# Designing a minibinder against cell wall protein phiA

The site on cell wall protein phiA from Eurotiomycetidae posed a mixed chemical problem. Hydrophobic side chains on its strands lay beside glycine-rich loops, which offered a binder exposed backbone interspersed with polar, charged and nonpolar side chains. All structures and outcomes here were computed rather than measured, and experiments might show different effects.

Target sequence: MKLTSTAALASLAVAATAAPSTPETFGLVAIRSGDAVQYAGFNAALGSIFAGLPKQNATCEGTDSGFATFYIKDGALYLYGSEETQEIYVDRSGMGQGLIGYTTGDNASGPRNSERTGWSIDENNHLVFDGNSLIACPNSIDSAYSIWASAGVANPGGNKDCVGIAARVEKTENPIACTYSS

Starting binder, 66 residues: MKFWYAIFVKGIPIGEDRDTELSKEEVIKKYKKKGYKELFVLQSDDDYDIDDDDDSQVTIEYEDDD

This is the structural model for those sequences.
Amino acid sequence: MKLTSTAALASLAVAATAAPSTPETFGLVAIRSGDAVQYAGFNAALGSIFAGLPKQNATCEGTDSGFATFYIKDGALYLYGSEETQEIYVDRSGMGQGLIGYTTGDNASGPRNSERTGWSIDENNHLVFDGNSLIACPNSIDSAYSIWASAGVANPGGNKDCVGIAARVEKTENPIACTYSS
Amino acid sequence: MKFWYAIFVKGIPIGEDRDTELSKEEVIKKYKKKGYKELFVLQSDDDYDIDDDDDSQVTIEYEDDD
């Protein structure tokens, strides 16, 4: 067994330069003074994004914190996981009205007119889509707020009493990898 | 006549019916038979994804009034 092949060391050095760093992961907190959504953490369940959902029931490598962990790569937003890719989509078409959801699996397609890129963290440390803030709609499952992108519809998806929110980024130093439900 | 329907419950997309001759009443009945309540149903002309330049024909067909 001759492990003296210097080519293997060169390969390790290349792998070290490509070694995955943990992406800059974060949770999100809804900011809207005067509304019950204020300070509600974001959750991911059932292919959708919520704030203030009591139980998200994710399958995690550690204890499920109850909050979703995200990261951005090349303008696309992902849920932090280990086994399956879970990528956020936005459907701003008239039939989607600003719907935010996620697909599970590599190369999984979202709704036909959906978009994947346009996510960024702005100078105020808020997550925005195409430069626009998000919308939170009360009275979803388990009294949570459902989270929507701005698409010119004040009360998307048949919701009522929706409010604009800032989605404040809360950086995560030790994220737990989860697979969120679909 | 063919339509596209998108169906939501409490902000969650629960289904769609594309290229269907189902009427709005038939679509509502279909989802109520599955046990869904608080339906919100959008209807659009059938070729929405091909020749619709943005949603001008989208209508609210049903909003459950709980």
């Amino acid at each position: 067994m001759k492990l003296t092949s210097t080519a293997a060391l060169a390969s390790l050095a290349v792998a070290a330069t490509a070694a995955p760093s943990t992406p800059e992961t974060f949770g999100l907190v809804a900011i809207r003074s005067g509304d019950a959504v204020q300070y509600a953490g974001f959750n991911a369940a059932l292919g959708s994004i919520f704030a203030g959902l009591p139980k998200q029931n994710a399958t995690c490598e550690g204890t499920d914190s109850g909050f979703a962990t995200f990261y951005i790569k090349d303008g696309a937003l992902y849920l932090y996981g280990s086994e399956e890719t879970q990528e956020i989509y936005v459907d701003r078409s008239g039939m989607g009205q600003g719907l935010i959801g996620y697909t599970t699996g590599d190369n999984a397609s979202g709704p036909r007119n959906s978009e994947r890129t346009g996510w960024s963290i702005d100078e105020n440390n808020h997550l925005v889509f195409d430069g626009n803030s998000l919308i939170a709609c009360p009275n979803s499952i388990d009294s949570a707020y459902s989270i929507w992108a701005s698409a010119g519809v004040a009360n998307p998806g048949g919701n009522k009493d929706c409010v604009g929110i800032a989605a404040r980024v809360e950086k995560t130093e030790n994220p737990i990898a989860c697979t969120y439900s679909s | 006549m063919k339509f596209w329907y998108a169906i939501f419950v409490k902000g969650i997309p629960i289904g769609e019916d594309r290229d269907t001759e189902l009427s709005k009443e038939e679509v509502i009945k279909k989802y109520k038979k599955k046990g869904y309540k608080e339906l919100f149903v959008l209807q659009s002309d059938d070729d929405y994804d091909i020749d619709d330049d943005d949603d001008s024909q989208v209508t609210i067909e049903y909003e459950d009034d709980d």

In the starting model, binder residues Trp4, Leu42, Ser44, Tyr48 and Val58 gathered around target Met95. The binder's Phe8 met target Leu99 and Trp148, and its Ile12 met target Phe50 and Ile141. Each design was compared with the parent sequence, meaning the best one found up to that point.

## 1. A6M, R18T and L42I

On this prediction, A6M, R18T and L42I would make binding stronger. On the binder's first strand, Met6 reached target Met95 and Pro111, where alanine had only grazed Met95. Thr18 removed a positive charge beside target Arg112, which gained packing with binder Trp4 and a salt bridge with binder Asp46. Ile42 kept leucine's contacts with target Met95 and Gln97. Fuller packing and reduced repulsion were both plausible causes. This design became the parent sequence.

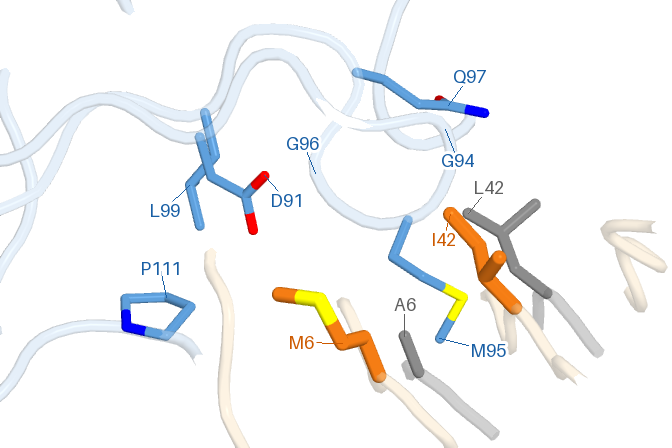
L42I and A6M near target Met95, Gln97 and Pro111, with old side chains gray, new ones orange and target residues blue. These views use one predicted model apiece and draw its polar contacts as dashes; the text goes by what most predictions agree on, which may be fewer bonds.

## 2. E16D, F40R and S44D

For predicted binding, E16D, F40R and S44D were harmful. On the binder's third strand, Phe40 had rested on target Gly157 and Gly158, whereas arginine reached only Gly158, hydrogen-bonding to its backbone. Binder Asp44 put a charge against target Met95, and Asp16 lost a marginal contact with target Arg112. A flat ring may have suited the glycines better. The parent sequence stayed.

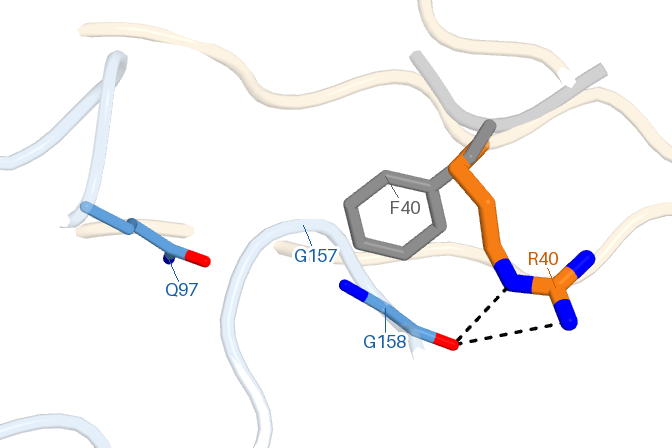
F40R beside target Gln97, Gly157 and Gly158.

## 3. W4Y and I42V

With W4Y and I42V, the complex was expected to be less stable. Both smaller side chains still met target Met95, but position 4 lost target Arg112 and position 42 lost target Gln97. The salt bridge from binder Asp46 also disappeared. The design was dropped.

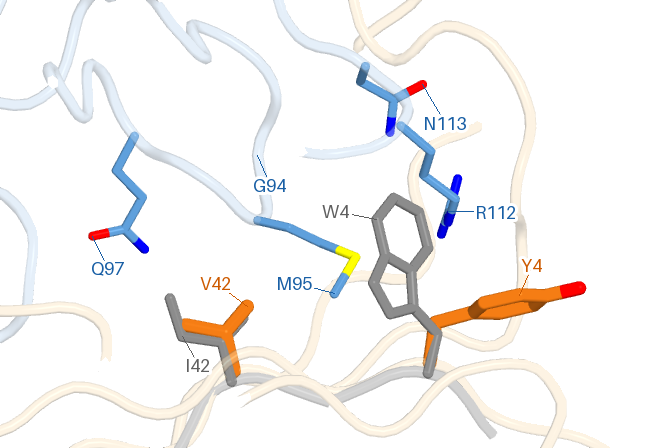
I42V and W4Y near target Met95, Gln97 and Arg112.

## 4. W4Y, I50P and Q57P

On this prediction, W4Y, I50P and Q57P would make binding much stronger. Two binder loop positions joined the interface: Pro50 against target Ser93 and Asn113, and Pro57 against target Gly94 and Met95. Tyr4 this time retained both target Met95 and Arg112. Binder Glu16 gained contact with target Pro111 and a hydrogen bond to the Arg112 backbone, while binder Tyr48 bonded to the backbone of target Gly94.

Proline restricts backbone motion and may have held the loops in a suitable shape, though no mutation was tested alone. All three entered the parent sequence.

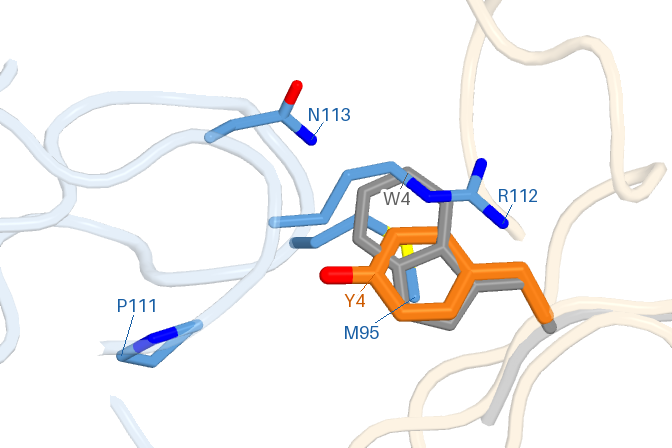
W4Y beside target Met95, Pro111 and Arg112.

## 5. Y4R and T18S

For modelled binding, Y4R and T18S were very harmful. Binder Arg4 kept tyrosine's packing partners but brought a positive charge near target Arg112, which the new serine only brushed. Binder Glu16 lost its hydrogen bond there. Repulsion was a likely cause, and neither mutation was kept.

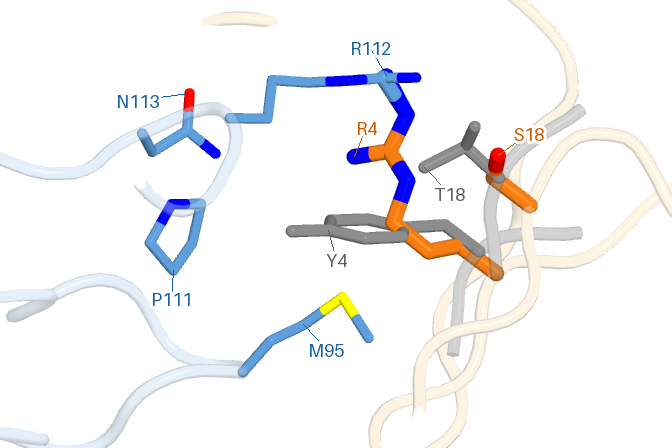
Y4R and T18S near target Met95 and Arg112.

## 6. Y4W, T18R and I42L

With Y4W, T18R and I42L restoring three starting residues, the computed complex was far less stable. Positions 4 and 42 kept their partners, but binder Arg18 again sat against the like charge of target Arg112. Binder Met6 and Glu16 both lost target Pro111, and the glutamate's hydrogen bond broke. This again suggested repulsion, and the design was discarded.

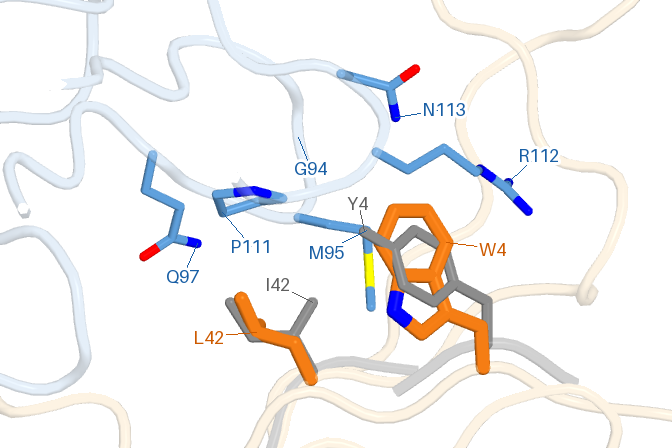
Y4W and I42L near target Met95, Gln97 and Arg112.

## 7. P13L and E38N

P13L and E38N were predicted to strengthen binding. Leu13, on the binder's second strand, lay against target Leu99 as proline had, while loop position 38 remained out of steady contact. Binder Met6 additionally reached target Gly96. Leucine generally suits a strand better than proline, which may have helped, but the contacts explained little. This design became the parent sequence.

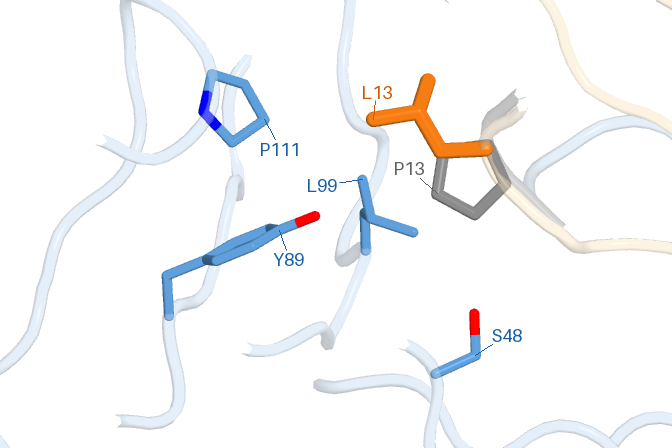
P13L near target Tyr89, Leu99 and Pro111.

## 8. I12L, Y48E and P50N

For predicted binding, I12L, Y48E and P50N were detrimental. Binder Glu48 gave up tyrosine's hydrogen bond to target Gly94 and its packing against Met95, while binder Asn50 lost target Ser93 and Asn113. Leu12 kept target Phe50 but exchanged target Ile141 for Leu46. The lost loop contacts seemed the likelier cause. The parent sequence was retained.

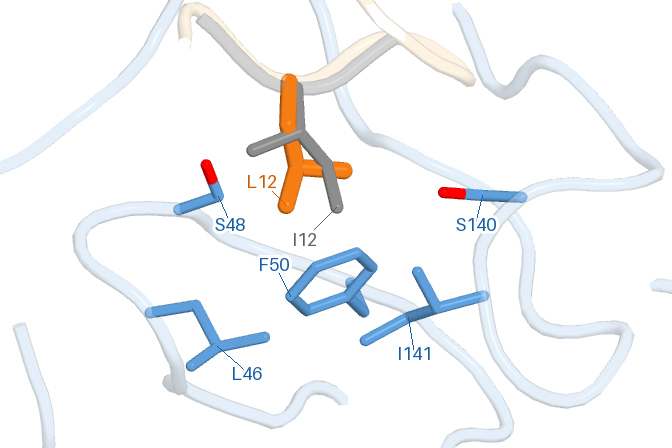
I12L among target Leu46, Phe50 and Ile141.

## 9. G11N and Y48H

Once the binder acquired G11N and Y48H, the modelled complex was much less stable. Asn11 gained packing against target Trp148 and a hydrogen bond to target Asn159, yet binder Phe8 lost that tryptophan, perhaps through crowding. Binder His48 maintained none of tyrosine's contacts. The gains apparently did not cover the losses, and the design was dropped.

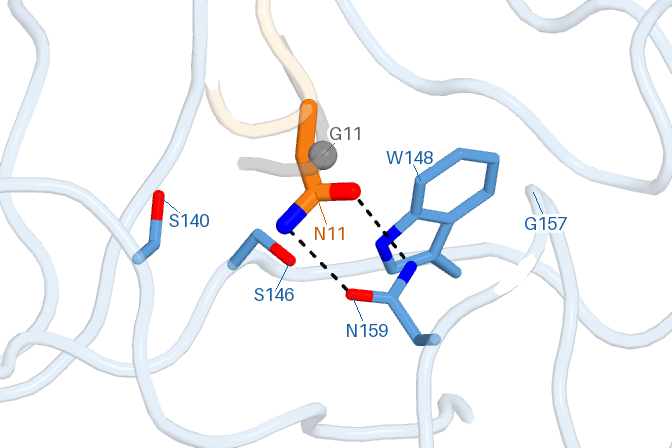
G11N near target Trp148 and Asn159.

## 10. Y4M, F8V and F40R

On this prediction, Y4M, F8V and F40R would make binding much weaker. They removed aromatic rings that had covered target Met95 and Arg112, Leu99 and Trp148, and Gly157 and Gly158, respectively. The binder could not be placed reliably, so lost packing remained an inference. None was kept.

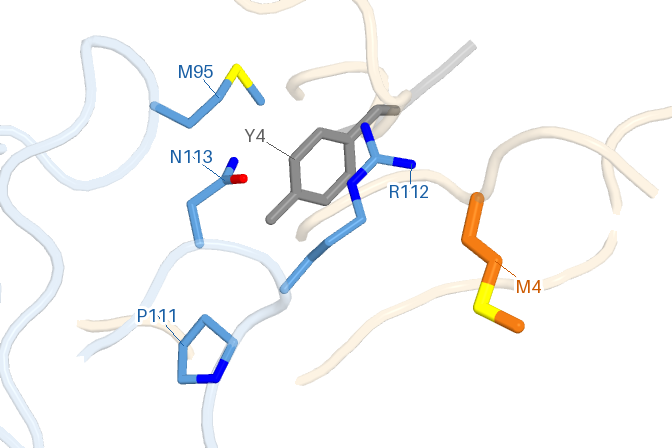
Y4M near target Met95 and Arg112, with the variant laid onto the parent's pose.

## 11. Y5R, F40P and E61I

For computed binding, Y5R, F40P and E61I were very damaging. Binder Pro40 lost target Gly157 and Gly158, and nearby binder Ile42 lost target Met95 and Gln97, suggesting that proline disturbed the third strand. Ile61 picked up target Gly158, while position 5 stayed peripheral. The parent sequence stood.

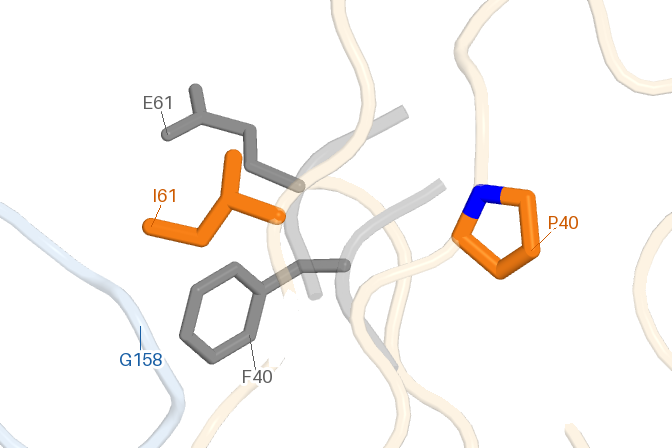
F40P and E61I near target Gly158, with the old binder laid onto the new pose.

## 12. E16N and Q43V

With E16N and Q43V, the complex was expected to be about as stable as before. Binder Asn16 lacked the hydrogen bond to target Arg112 and only skimmed target Pro111, while position 43 remained marginal. Glutamate's contacts therefore seemed dispensable here, although binder Phe8 gained a possibly offsetting contact with target Gly157. The design was not adopted.

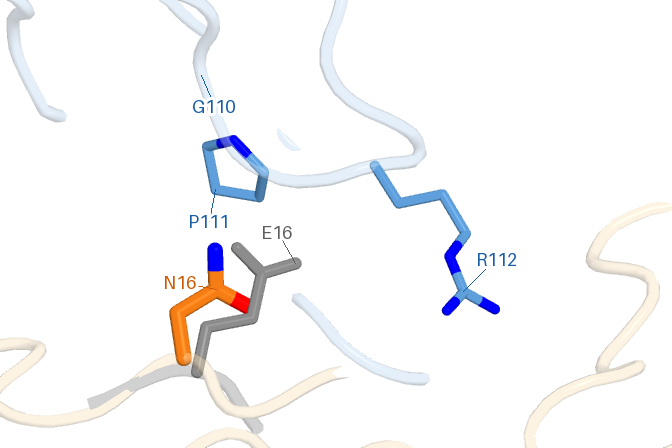
E16N beside target Gly110, Pro111 and Arg112.

## 13. Y4F and Y5L

Y4F and Y5L were predicted to weaken binding. Binder Phe4 still lay against target Met95 and Arg112, and position 5 still hardly reached the target. Both mutations removed a hydroxyl, but the contacts did not explain the decline. Both tyrosines stayed.

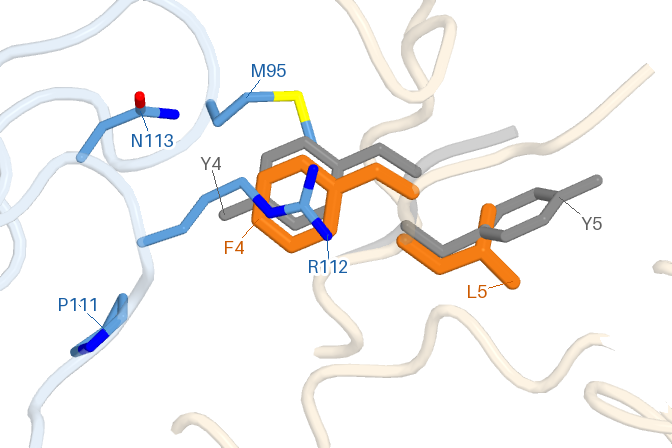
Y4F and Y5L near target Met95 and Arg112.

## 14. E16I, S44A and D46S

For predicted binding, E16I, S44A and D46S were severely harmful. Binder Glu16 and Asp46 had both engaged target Arg112, the aspartate through a salt bridge and a backbone hydrogen bond, whereas binder Ser44 had been marginal. No dependable pose emerged, but the tolerance of E16N in design 12 made losing Asp46 a reasonable suspect. The design was discarded.

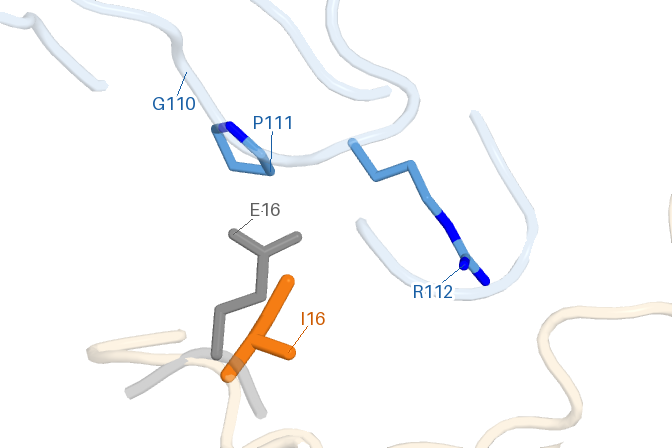
E16I near target Pro111 and Arg112, overlaid on the parent's pose.

## 15. E16D and Y48R

With E16D and Y48R, the modelled complex was less stable. Binder Arg48 made no lasting contact, and binder Pro50 and Pro57 both lost packing. The shorter Asp16 lost the hydrogen bond to target Arg112. As in designs 8 and 9, replacing Tyr48 appeared to loosen the binder's loop. Neither mutation was kept.

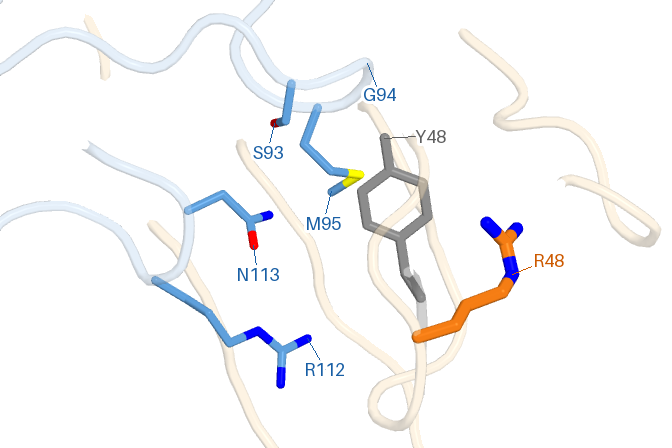
Y48R near target Ser93, Gly94 and Met95.

## 16. K10N and P50Q

On this prediction, K10N and P50Q would make binding far weaker. Binder Lys10 had held target Ser140 through packing and a backbone hydrogen bond, and binder Pro50 had covered target Ser93 and Asn113. The new placement was too uncertain to show which change mattered. The parent sequence stayed.

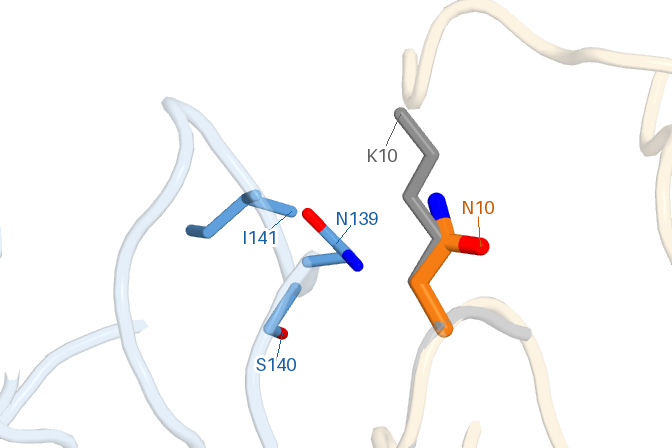
K10N beside target Asn139, Ser140 and Ile141.

## 17. M6L, G11L and I12R

For computed binding, M6L, G11L and I12R were very harmful. Branched leucine replaced the methionine spanning target Met95, Gly96 and Pro111. Position 11 gained bulk near target Trp148, and position 12 gained a charge where isoleucine had met hydrophobic target Phe50 and Ile141. Any could have hurt, and no trustworthy pose distinguished them. The design was dropped.

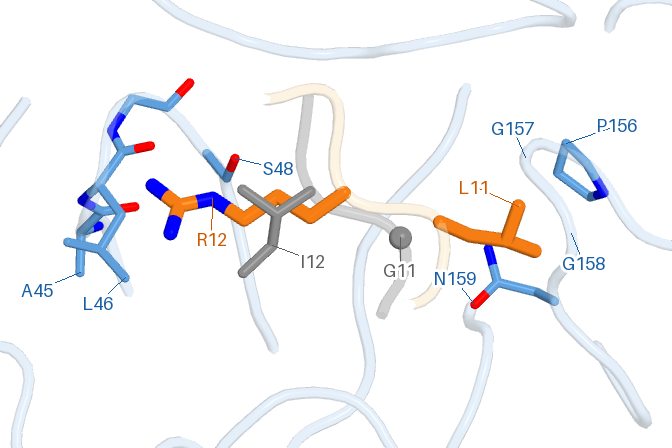
I12R and G11L near target Leu46, Gly157 and Asn159, overlaid on the parent's pose.

## 18. Y4S and D46N

With Y4S and D46N, the complex was expected to be much less stable. Binder Ser4 hydrogen-bonded to target Arg112 but lost the ring's packing, and neutral Asn46 lost aspartate's contacts. Binder Asp19 formed a replacement salt bridge with that arginine, apparently without compensating. Neither mutation was carried forward.

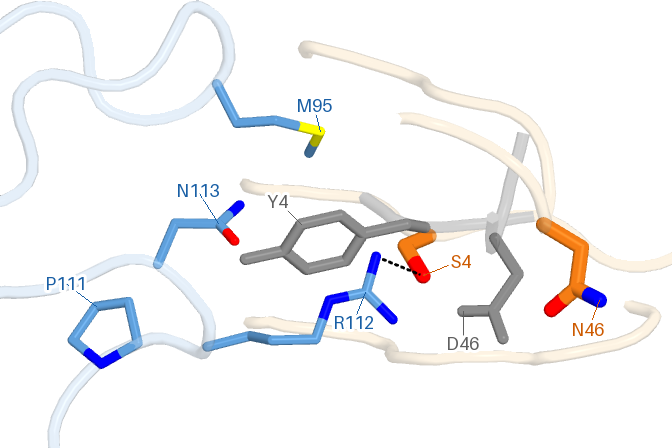
Y4S and D46N near target Met95 and Arg112.

## What the predictions favored

Design 7 was the best overall, with a confidently modelled interface and far better predicted binding than the start. It carried W4Y, A6M, P13L, R18T, E38N, L42I, I50P and Q57P.

Final sequence: MKFYYMIFVKGILIGEDTDTELSKEEVIKKYKKKGYKNLFVIQSDDDYDPDDDDDSPVTIEYEDDD

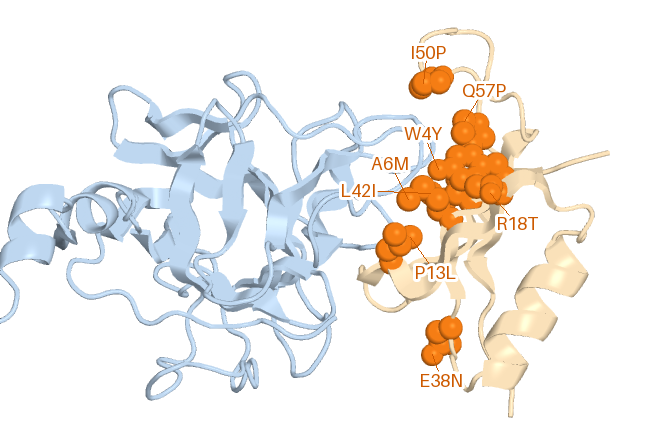
The final complex, with the target pale blue, the binder pale orange and side chains that differ from the start as orange spheres.

Because mutations came in groups, preferences at single positions remained inferences. The predictions favored surrounding target Met95 with aromatic and nonpolar binder side chains: Tyr4, Met6, Ile42, Tyr48 and Pro57. Tyr48 also supplied a hydrogen bond to the target backbone, and binder Pro50 covered target Ser93 and Asn113. Near target Arg112, they favored an acid at binder position 46 and a neutral residue at 18.

Elsewhere, they favored binder Phe8 and Leu13 on target Leu99, binder Ile12 on target Phe50 and Ile141, binder Lys10 at target Ser140, and the flat ring of binder Phe40 over target Gly157 and Gly158. The changes to avoid were positive charge near target Arg112, loss of the binder's aromatic rings at 4, 8, 40 or 48, polar replacements for Pro50, and added bulk at Gly11.